# Nanobody design against a Gnk2-homologous domain

The target was the Gnk2-homologous domain of putative cysteine-rich repeat secretory protein 35 from Arabidopsis thaliana.

Target sequence: FKNTFSMHNPNNVSSEPGSFDKMTRDFLYKLVQKASYPTVVEHQSTYYAAGEKKLGKRKLYAMMQCASDILQCKVCLEWCIRELPKCCDGKQGGRILGMSCNLRYELYPF

Starting nanobody: QVQLQESGGGLVQPGGSLRLSCAASGTKFKLIAMGWYRQAPGKERELVASIINPGRTHYAESVEGRFTISRDNVKNTLYLQMNSLKPEDTAMYYCRDKFRESWGQGTQVTVSS

Predicted complex (target, then binder):
Amino acid sequence: FKNTFSMHNPNNVSSEPGSFDKMTRDFLYKLVQKASYPTVVEHQSTYYAAGEKKLGKRKLYAMMQCASDILQCKVCLEWCIRELPKCCDGKQGGRILGMSCNLRYELYPF
Amino acid sequence: QVQLQESGGGLVQPGGSLRLSCAASGTKFKLIAMGWYRQAPGKERELVASIINPGRTHYAESVEGRFTISRDNVKNTLYLQMNSLKPEDTAMYYCRDKFRESWGQGTQVTVSS
Repeated sequence: FKNTFSMHNPNNVSSEPGSFDKMTRDFLYKLVQKASYPTVVEHQSTYYAAGEKKLGKRKLYAMMQCASDILQCKVCLEWCIRELPKCCDGKQGGRILGMSCNLRYELYPF
Repeated sequence: QVQLQESGGGLVQPGGSLRLSCAASGTKFKLIAMGWYRQAPGKERELVASIINPGRTHYAESVEGRFTISRDNVKNTLYLQMNSLKPEDTAMYYCRDKFRESWGQGTQVTVSS
């Protein structure tokens, strides 16, 4: 499924976009573990995580979620991460909006 | 399609209070990462308040201490409690899902004597 767009802040933090992209994906994979483990309140499942990672003088902010009725949240969020190279390599922010899961990252709090 | 429906606006005197609500339909996502925005005539839409999770909220400087954003996860409803309203708070108020760029139709808040 494809419903993606790219959005980034023009501020550059690093001249090494490949290293930035790798650090971003590594951080997002760690967030998937948190988001894919549901919080259950009153028989309703919530699949969500938000976090930040220091990248030198800048911080990477990210959030992700799955639909409450999703069957495989981890698989869906990992698919979102694999979609990032298509839209967002070298960019300081990006969003992947799937029908059952989504994620967003930026170099500013959002 | 996700539909966001705002309600609770109206005409109020300065110093009064209103509570705005935002409900979602057509979605299986919880309203976790959300924001309230407002647009006065002739001005750009501006962020008023946002919430990412229960412990992480942000407010525009002009409304801090007067407005409170909150969320009811069971009803999947976002709220904005607006106290000590001032004429400069007059605007159309919109809720927004921070993962999407979809907007509701808005609810008008008018503060005038």

The site spanned strands bearing target Tyr48, Met63, Gln65 and Arg95, along with loop residues including Ser68, Asp69 and Phe110. Numbering is sequential along each chain rather than following an antibody scheme. All structures and outcomes here are predictions, and none was measured experimentally.

## Trial 1: Phe29Asp/Phe99Tyr

The first variant modeled was Phe29Asp/Phe99Tyr, and it appeared to impair binding. No reliable pose emerged. Binder Phe29, in CDR1, had lain against target Gln65 to Ala67 and Met99 to Cys101, while Phe99, in CDR3, had covered a patch including target Tyr48 and Met63. Burying a charge or a hydroxyl could have been costly, but the two effects were not separated.

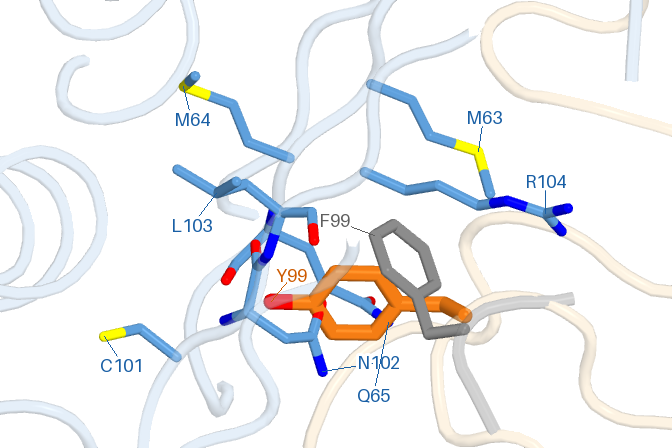
Phe99Tyr laid onto the earlier pose near target Met63 and Gln65, with the old side chain gray, the new one orange and target residues blue. These views use one predicted model apiece and draw its polar contacts as dashes; some don't hold up in repeat predictions, and the text doesn't count them.

## Trial 2: Ala33Pro

Predicted binding with Ala33Pro worsened. Binder Ala33, in CDR1, had touched target Met63, and the variant could not be placed with confidence. Proline restricts the backbone and lacks an amide hydrogen, so it may have distorted this segment.

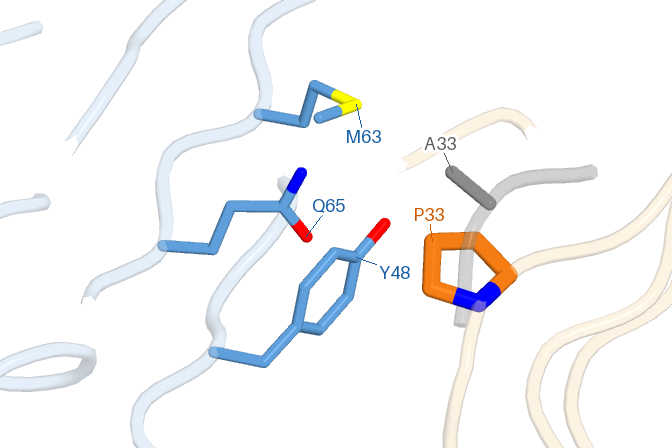
Ala33Pro with target Tyr48, Met63 and Gln65.

## Trial 3: Lys30Asn

Bearing Lys30Asn, the binder was predicted to bind with about unchanged strength. This CDR1 position traded a hydrogen bond to target Gln44 for one to Thr46, and binder Arg56 lost its salt bridge to target Glu52. The lysine therefore seemed dispensable, although the starting design remained the running best.

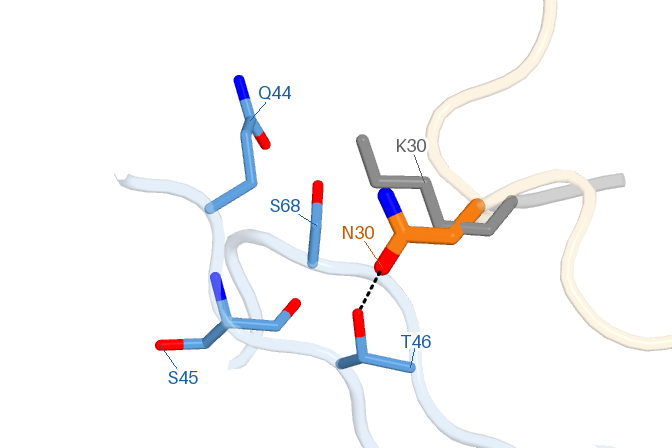
Lys30Asn with target Gln44 and Thr46.

## Trial 4: Lys28Arg/Lys30Thr

Computed affinity after Lys28Arg/Lys30Thr stood above that of the running best, and both changes were kept. Binder Arg28, in CDR1, preserved the backbone hydrogen bonds to target Ser68 and the salt bridge to Asp69. It also packed against target Ala67 and hydrogen-bonded to Ser100 and the Met99 backbone. Binder Thr30 gave up target Gln44, while its backbone bonded to Gln65. Either change could have supplied the gain.

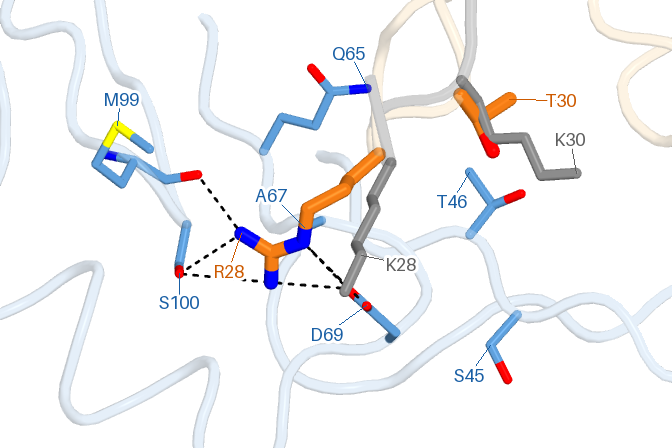
Lys28Arg/Lys30Thr with target Gln65, Asp69, Met99 and Ser100.

## Trial 5: Ala33Leu

Following Ala33Leu, the binder was expected to bind more tightly, and the change was carried forward. The longer side chain still touched target Met63 and now reached Phe110. Added hydrophobic packing plausibly outweighed the loss of a salt bridge between binder Glu101 and target Arg104.

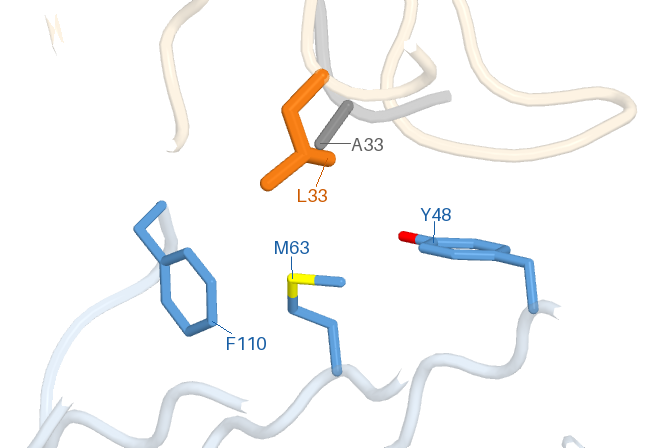
Ala33Leu with target Met63 and Phe110.

## Trial 6: Phe99Ile

Modeled next was Phe99Ile, which appeared to enhance binding and was retained. The ring's broad packing, including target Leu97 and Asn102 to Arg104, disappeared, while the backbone hydrogen bond to Arg95 remained. Elsewhere, binder Thr30 gained packing and a hydrogen bond with target Thr46, although binder Leu33 left target Met63. The smaller residue may have let CDR1 settle more favorably.

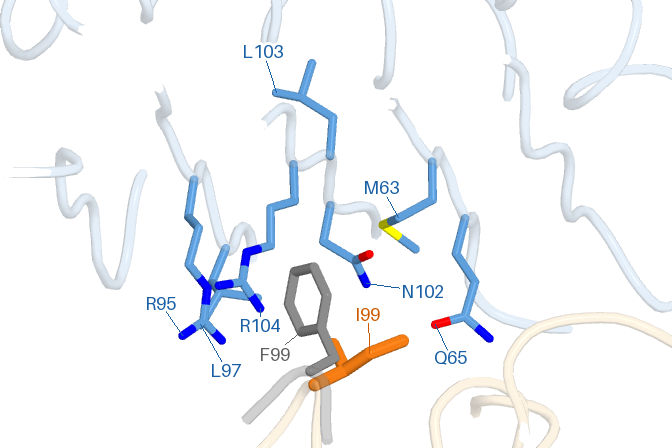
Phe99Ile with target Met63, Arg95 and Leu97.

## Trial 7: Lys98Arg

Predicted binding with Lys98Arg improved, giving a new running best. In CDR3, binder Lys98 had only grazed target Arg95, and arginine brushed both Arg95 and Phe110. Such faint contacts did not explain the gain.

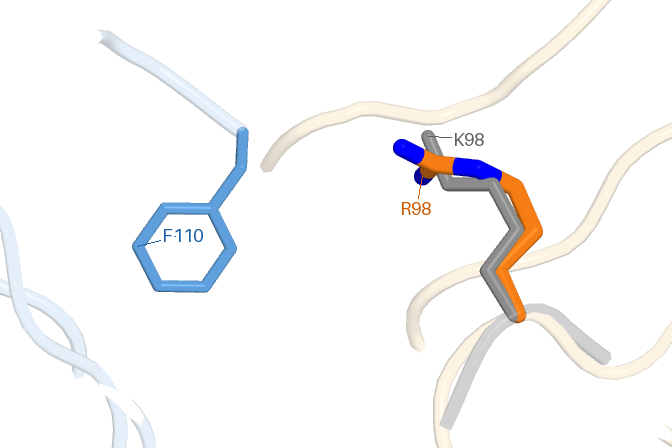
Lys98Arg with target Phe110.

## Trial 8: Arg28Leu/Phe29His

Bearing Arg28Leu/Phe29His, the binder was predicted to bind far less strongly, and its pose was uncertain. Leucine could not reproduce the arginine's salt bridge to target Asp69 or its side-chain hydrogen bonds. Histidine put a smaller, polar ring where phenylalanine had packed against target Cys66 and Cys101. Either loss, or both, could have been responsible.

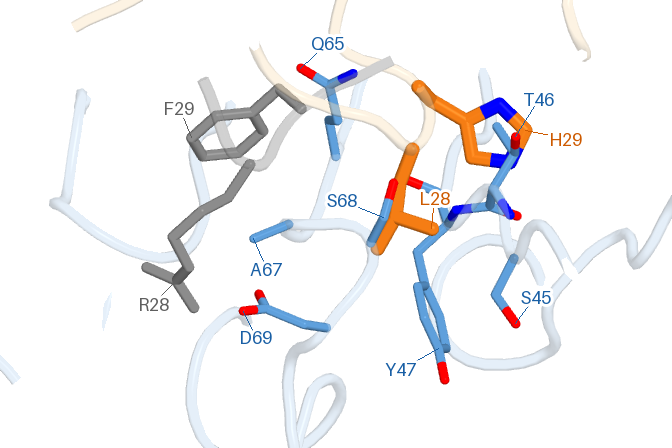
Arg28Leu/Phe29His laid onto the earlier pose near target Gln65, Ser68 and Asp69.

## Trial 9: Leu33Phe

Computed affinity after Leu33Phe stood below that of the running best. The ring touched target Phe110, as leucine had, but binder Thr30 lost its packing against target Thr46 and binder Arg28 lost a backbone hydrogen bond to target Ser68. The extra bulk probably displaced CDR1.

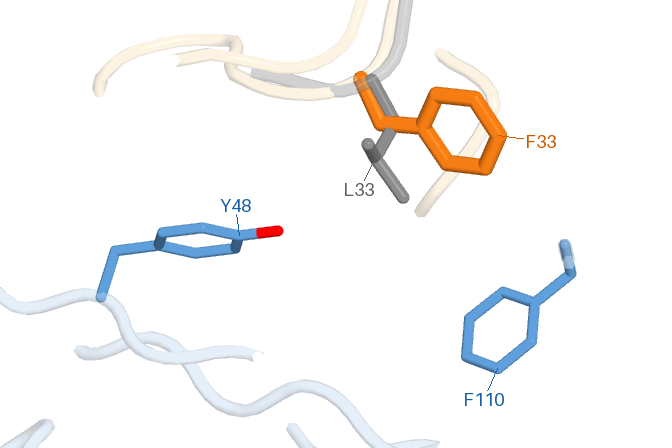
Leu33Phe with target Tyr48 and Phe110.

## Trial 10: Arg56Lys

Following Arg56Lys, the binder was expected to bind about as tightly as the running best, which stayed in place. Binder Arg56, in CDR2, had merely skimmed target Pro109, and lysine made no lasting contact. Exchanging positive side chains at the rim apparently mattered little.

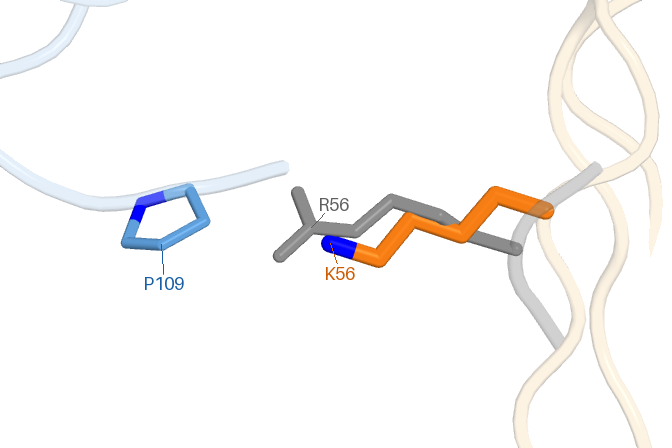
Arg56Lys with target Pro109.

## Trial 11: Arg28Lys/Ile99Phe

When Arg28Lys/Ile99Phe was modeled, it appeared to impair binding. Binder Lys28 kept the backbone bonds to target Ser68 but lost the Asp69 salt bridge and the bonds to Met99 and Ser100. Binder Phe99 regained its broad packing, while Thr30 lost hold of target Thr46. This mirrored trial 6, although the paired changes left the cause unresolved.

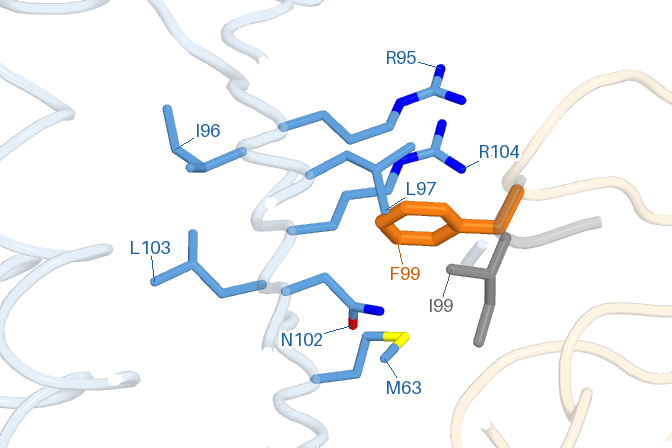
Ile99Phe with target Met63, Arg95 and Leu97.

## Trial 12: Arg28Gly

Predicted binding with Arg28Gly worsened sharply. The backbone bonds to target Ser68 survived, but contacts with Ala67, Asp69, Met99 and Ser100 vanished. Backbone pairing alone seemed insufficient, and glycine may also have loosened the loop.

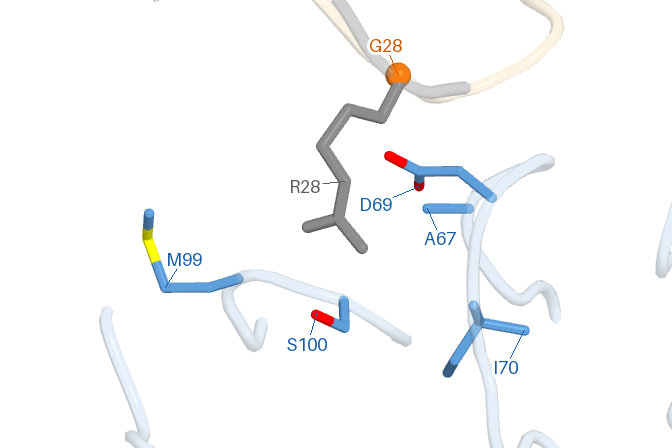
Arg28Gly with target Asp69, Met99 and Ser100.

## Trial 13: Glu101Gln

Bearing Glu101Gln, the binder was predicted to bind with essentially unchanged strength, and the change was not adopted. Neutralizing this CDR3 residue reduced its salt bridge with target Arg95 to a glancing contact. The charge pair apparently contributed little, as is common when water competes for both partners.

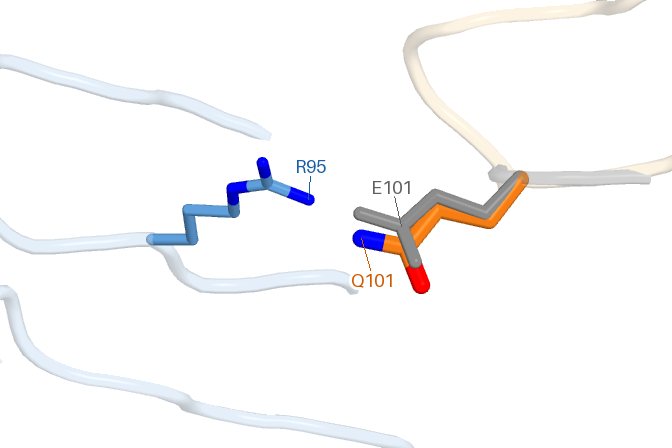
Glu101Gln with target Arg95.

## Trial 14: Ile99Ser

Computed affinity after Ile99Ser stood below that of the running best. Serine kept the backbone bond to target Arg95 but lost the packing against Met63 that isoleucine made in the running best. Together with trial 6, this suggested that a medium-sized hydrophobic residue suited the position.

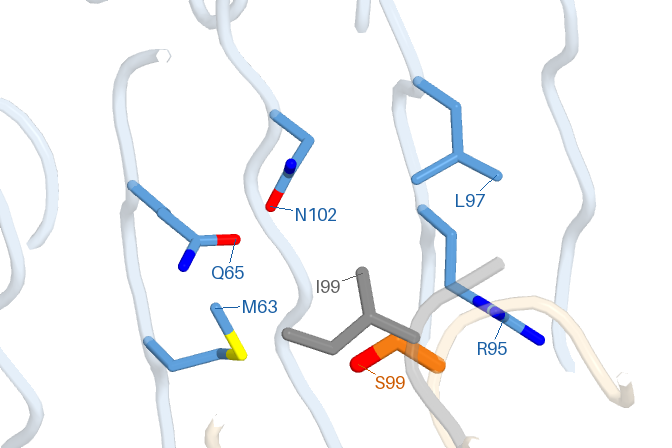
Ile99Ser with target Met63 and Arg95.

## Trial 15: Ile32Phe

Following Ile32Phe, the binder was expected to bind less tightly. Binder Ile32, in CDR1, had rested on target Tyr48, and the ring extended to Thr46 as well. Binder Thr30 shifted its hydrogen bond from target Thr46 to Gln44, and binder Arg28 lost a backbone bond to target Ser68. As in trial 9, a larger residue seemed to crowd the loop.

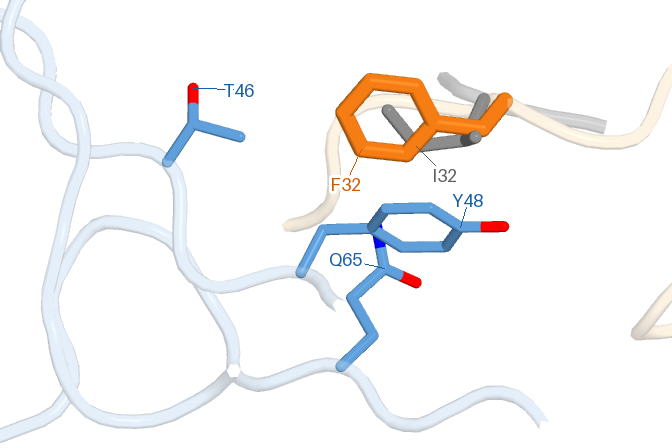
Ile32Phe with target Thr46 and Tyr48.

## Trial 16: Phe29Leu/Pro54Tyr

The modeled change was Phe29Leu/Pro54Tyr, and it appeared to impair binding severely. Binder Leu29 still touched target Gln65 to Ala67 but no longer reached Ser100 or Cys101. In CDR2, Tyr54 packed against target Ala50 and bonded to its backbone, where proline had made no stable contact. Binder Thr30 also lost target Thr46. An underfilled site at position 29 was one possible cause, and an altered CDR2 shape was another.

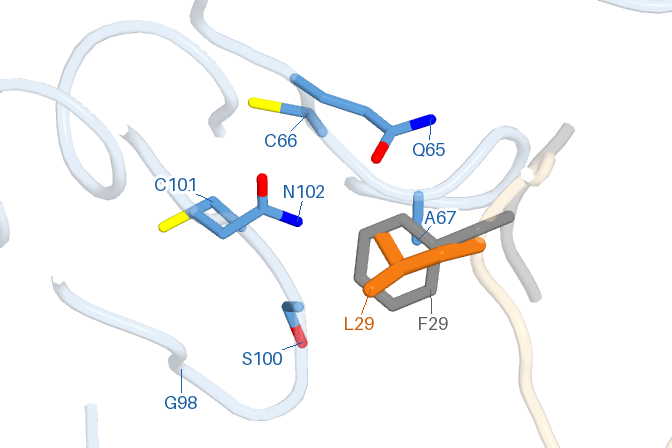
Phe29Leu with target Gln65, Ser100 and Cys101.

## Trial 17: Arg28Lys/Ile52Arg

Predicted binding with Arg28Lys/Ile52Arg improved, and this became the running best. Binder Lys28 again gave up the arginine's polar side-chain contacts but still packed against target Asp69. In CDR2, Arg52 only brushed target Phe110, against which isoleucine had packed. Its neighbor Asn53, however, gained packing with target Ala50 and a hydrogen bond to the Phe110 backbone. A repositioned CDR2 may explain the gain, though neither change was tested alone.

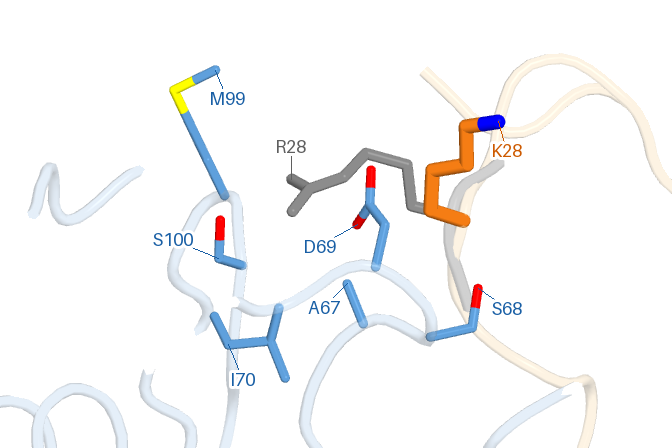
Arg28Lys with target Ser68, Asp69 and Ser100.

## Trial 18: Arg52Ile/Asn53Leu

Bearing Arg52Ile/Asn53Leu, the binder was predicted to bind far less strongly. Binder Asn53 had hydrogen-bonded to target Tyr48 and the Phe110 backbone, whereas Leu53 lay against target Val41 instead. Binder Ile52 grazed target Tyr48, and binder Leu33 lost target Phe110. Leucine cannot replace an amide's hydrogen bonds, which may account for the shift, but the reversal at position 52 could also have contributed.

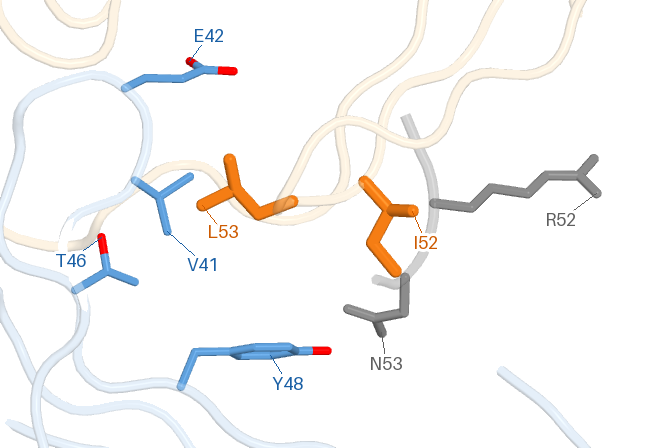
Arg52Ile/Asn53Leu near target Val41 and Tyr48, with the old binder laid onto the new pose.

## What this target wants from a binder

The overall best design came from trial 17 and differed from the start by Lys30Thr/Ala33Leu/Ile52Arg/Lys98Arg/Phe99Ile. Its predicted binding was far better than that of the start, and its interface was modeled with confidence.

Final nanobody: QVQLQESGGGLVQPGGSLRLSCAASGTKFTLILMGWYRQAPGKERELVASIRNPGRTHYAESVEGRFTISRDNVKNTLYLQMNSLKPEDTAMYYCRDRIRESWGQGTQVTVSS

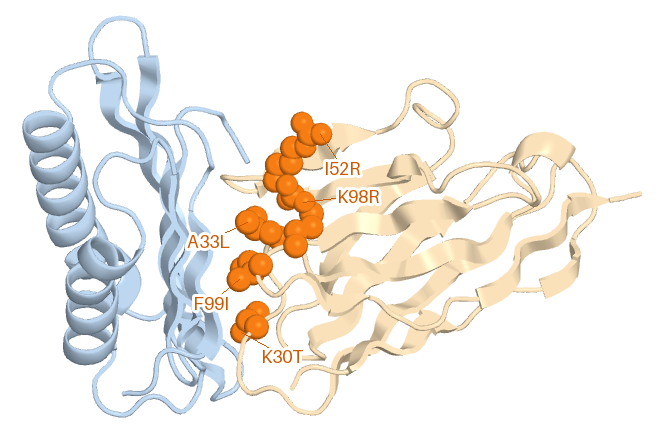
The whole final complex, with the target pale blue, the binder pale orange and side chains that differ from the start as orange spheres.

The predictions favored an interface centered on CDR1. Binder position 28 suited a long, positive side chain beside target Asp69, with its backbone paired to Ser68. Phenylalanine at binder position 29 covered the patch around target Cys66 and Cys101. Every variant replacing it fared worse, although each carried a second change. A small polar threonine at position 30 fitted against target Thr46.

Medium-sized aliphatic residues were preferred at binder positions 32, 33 and 99, facing target Tyr48, Phe110 and Met63, respectively. In CDR2, the favored design paired Arg52 with an Asn53 that hydrogen-bonded to target Tyr48 and Phe110. Arginine was also preferred at binder position 98, for unclear reasons, while positions 56 and 101 tolerated conservative changes.

The predictions argued against glycine at binder position 28, proline at 33, serine at 99 and phenylalanine at 32, 33 or 99. Those bulky rings matched or extended local packing, but apparently at the expense of CDR1's fit.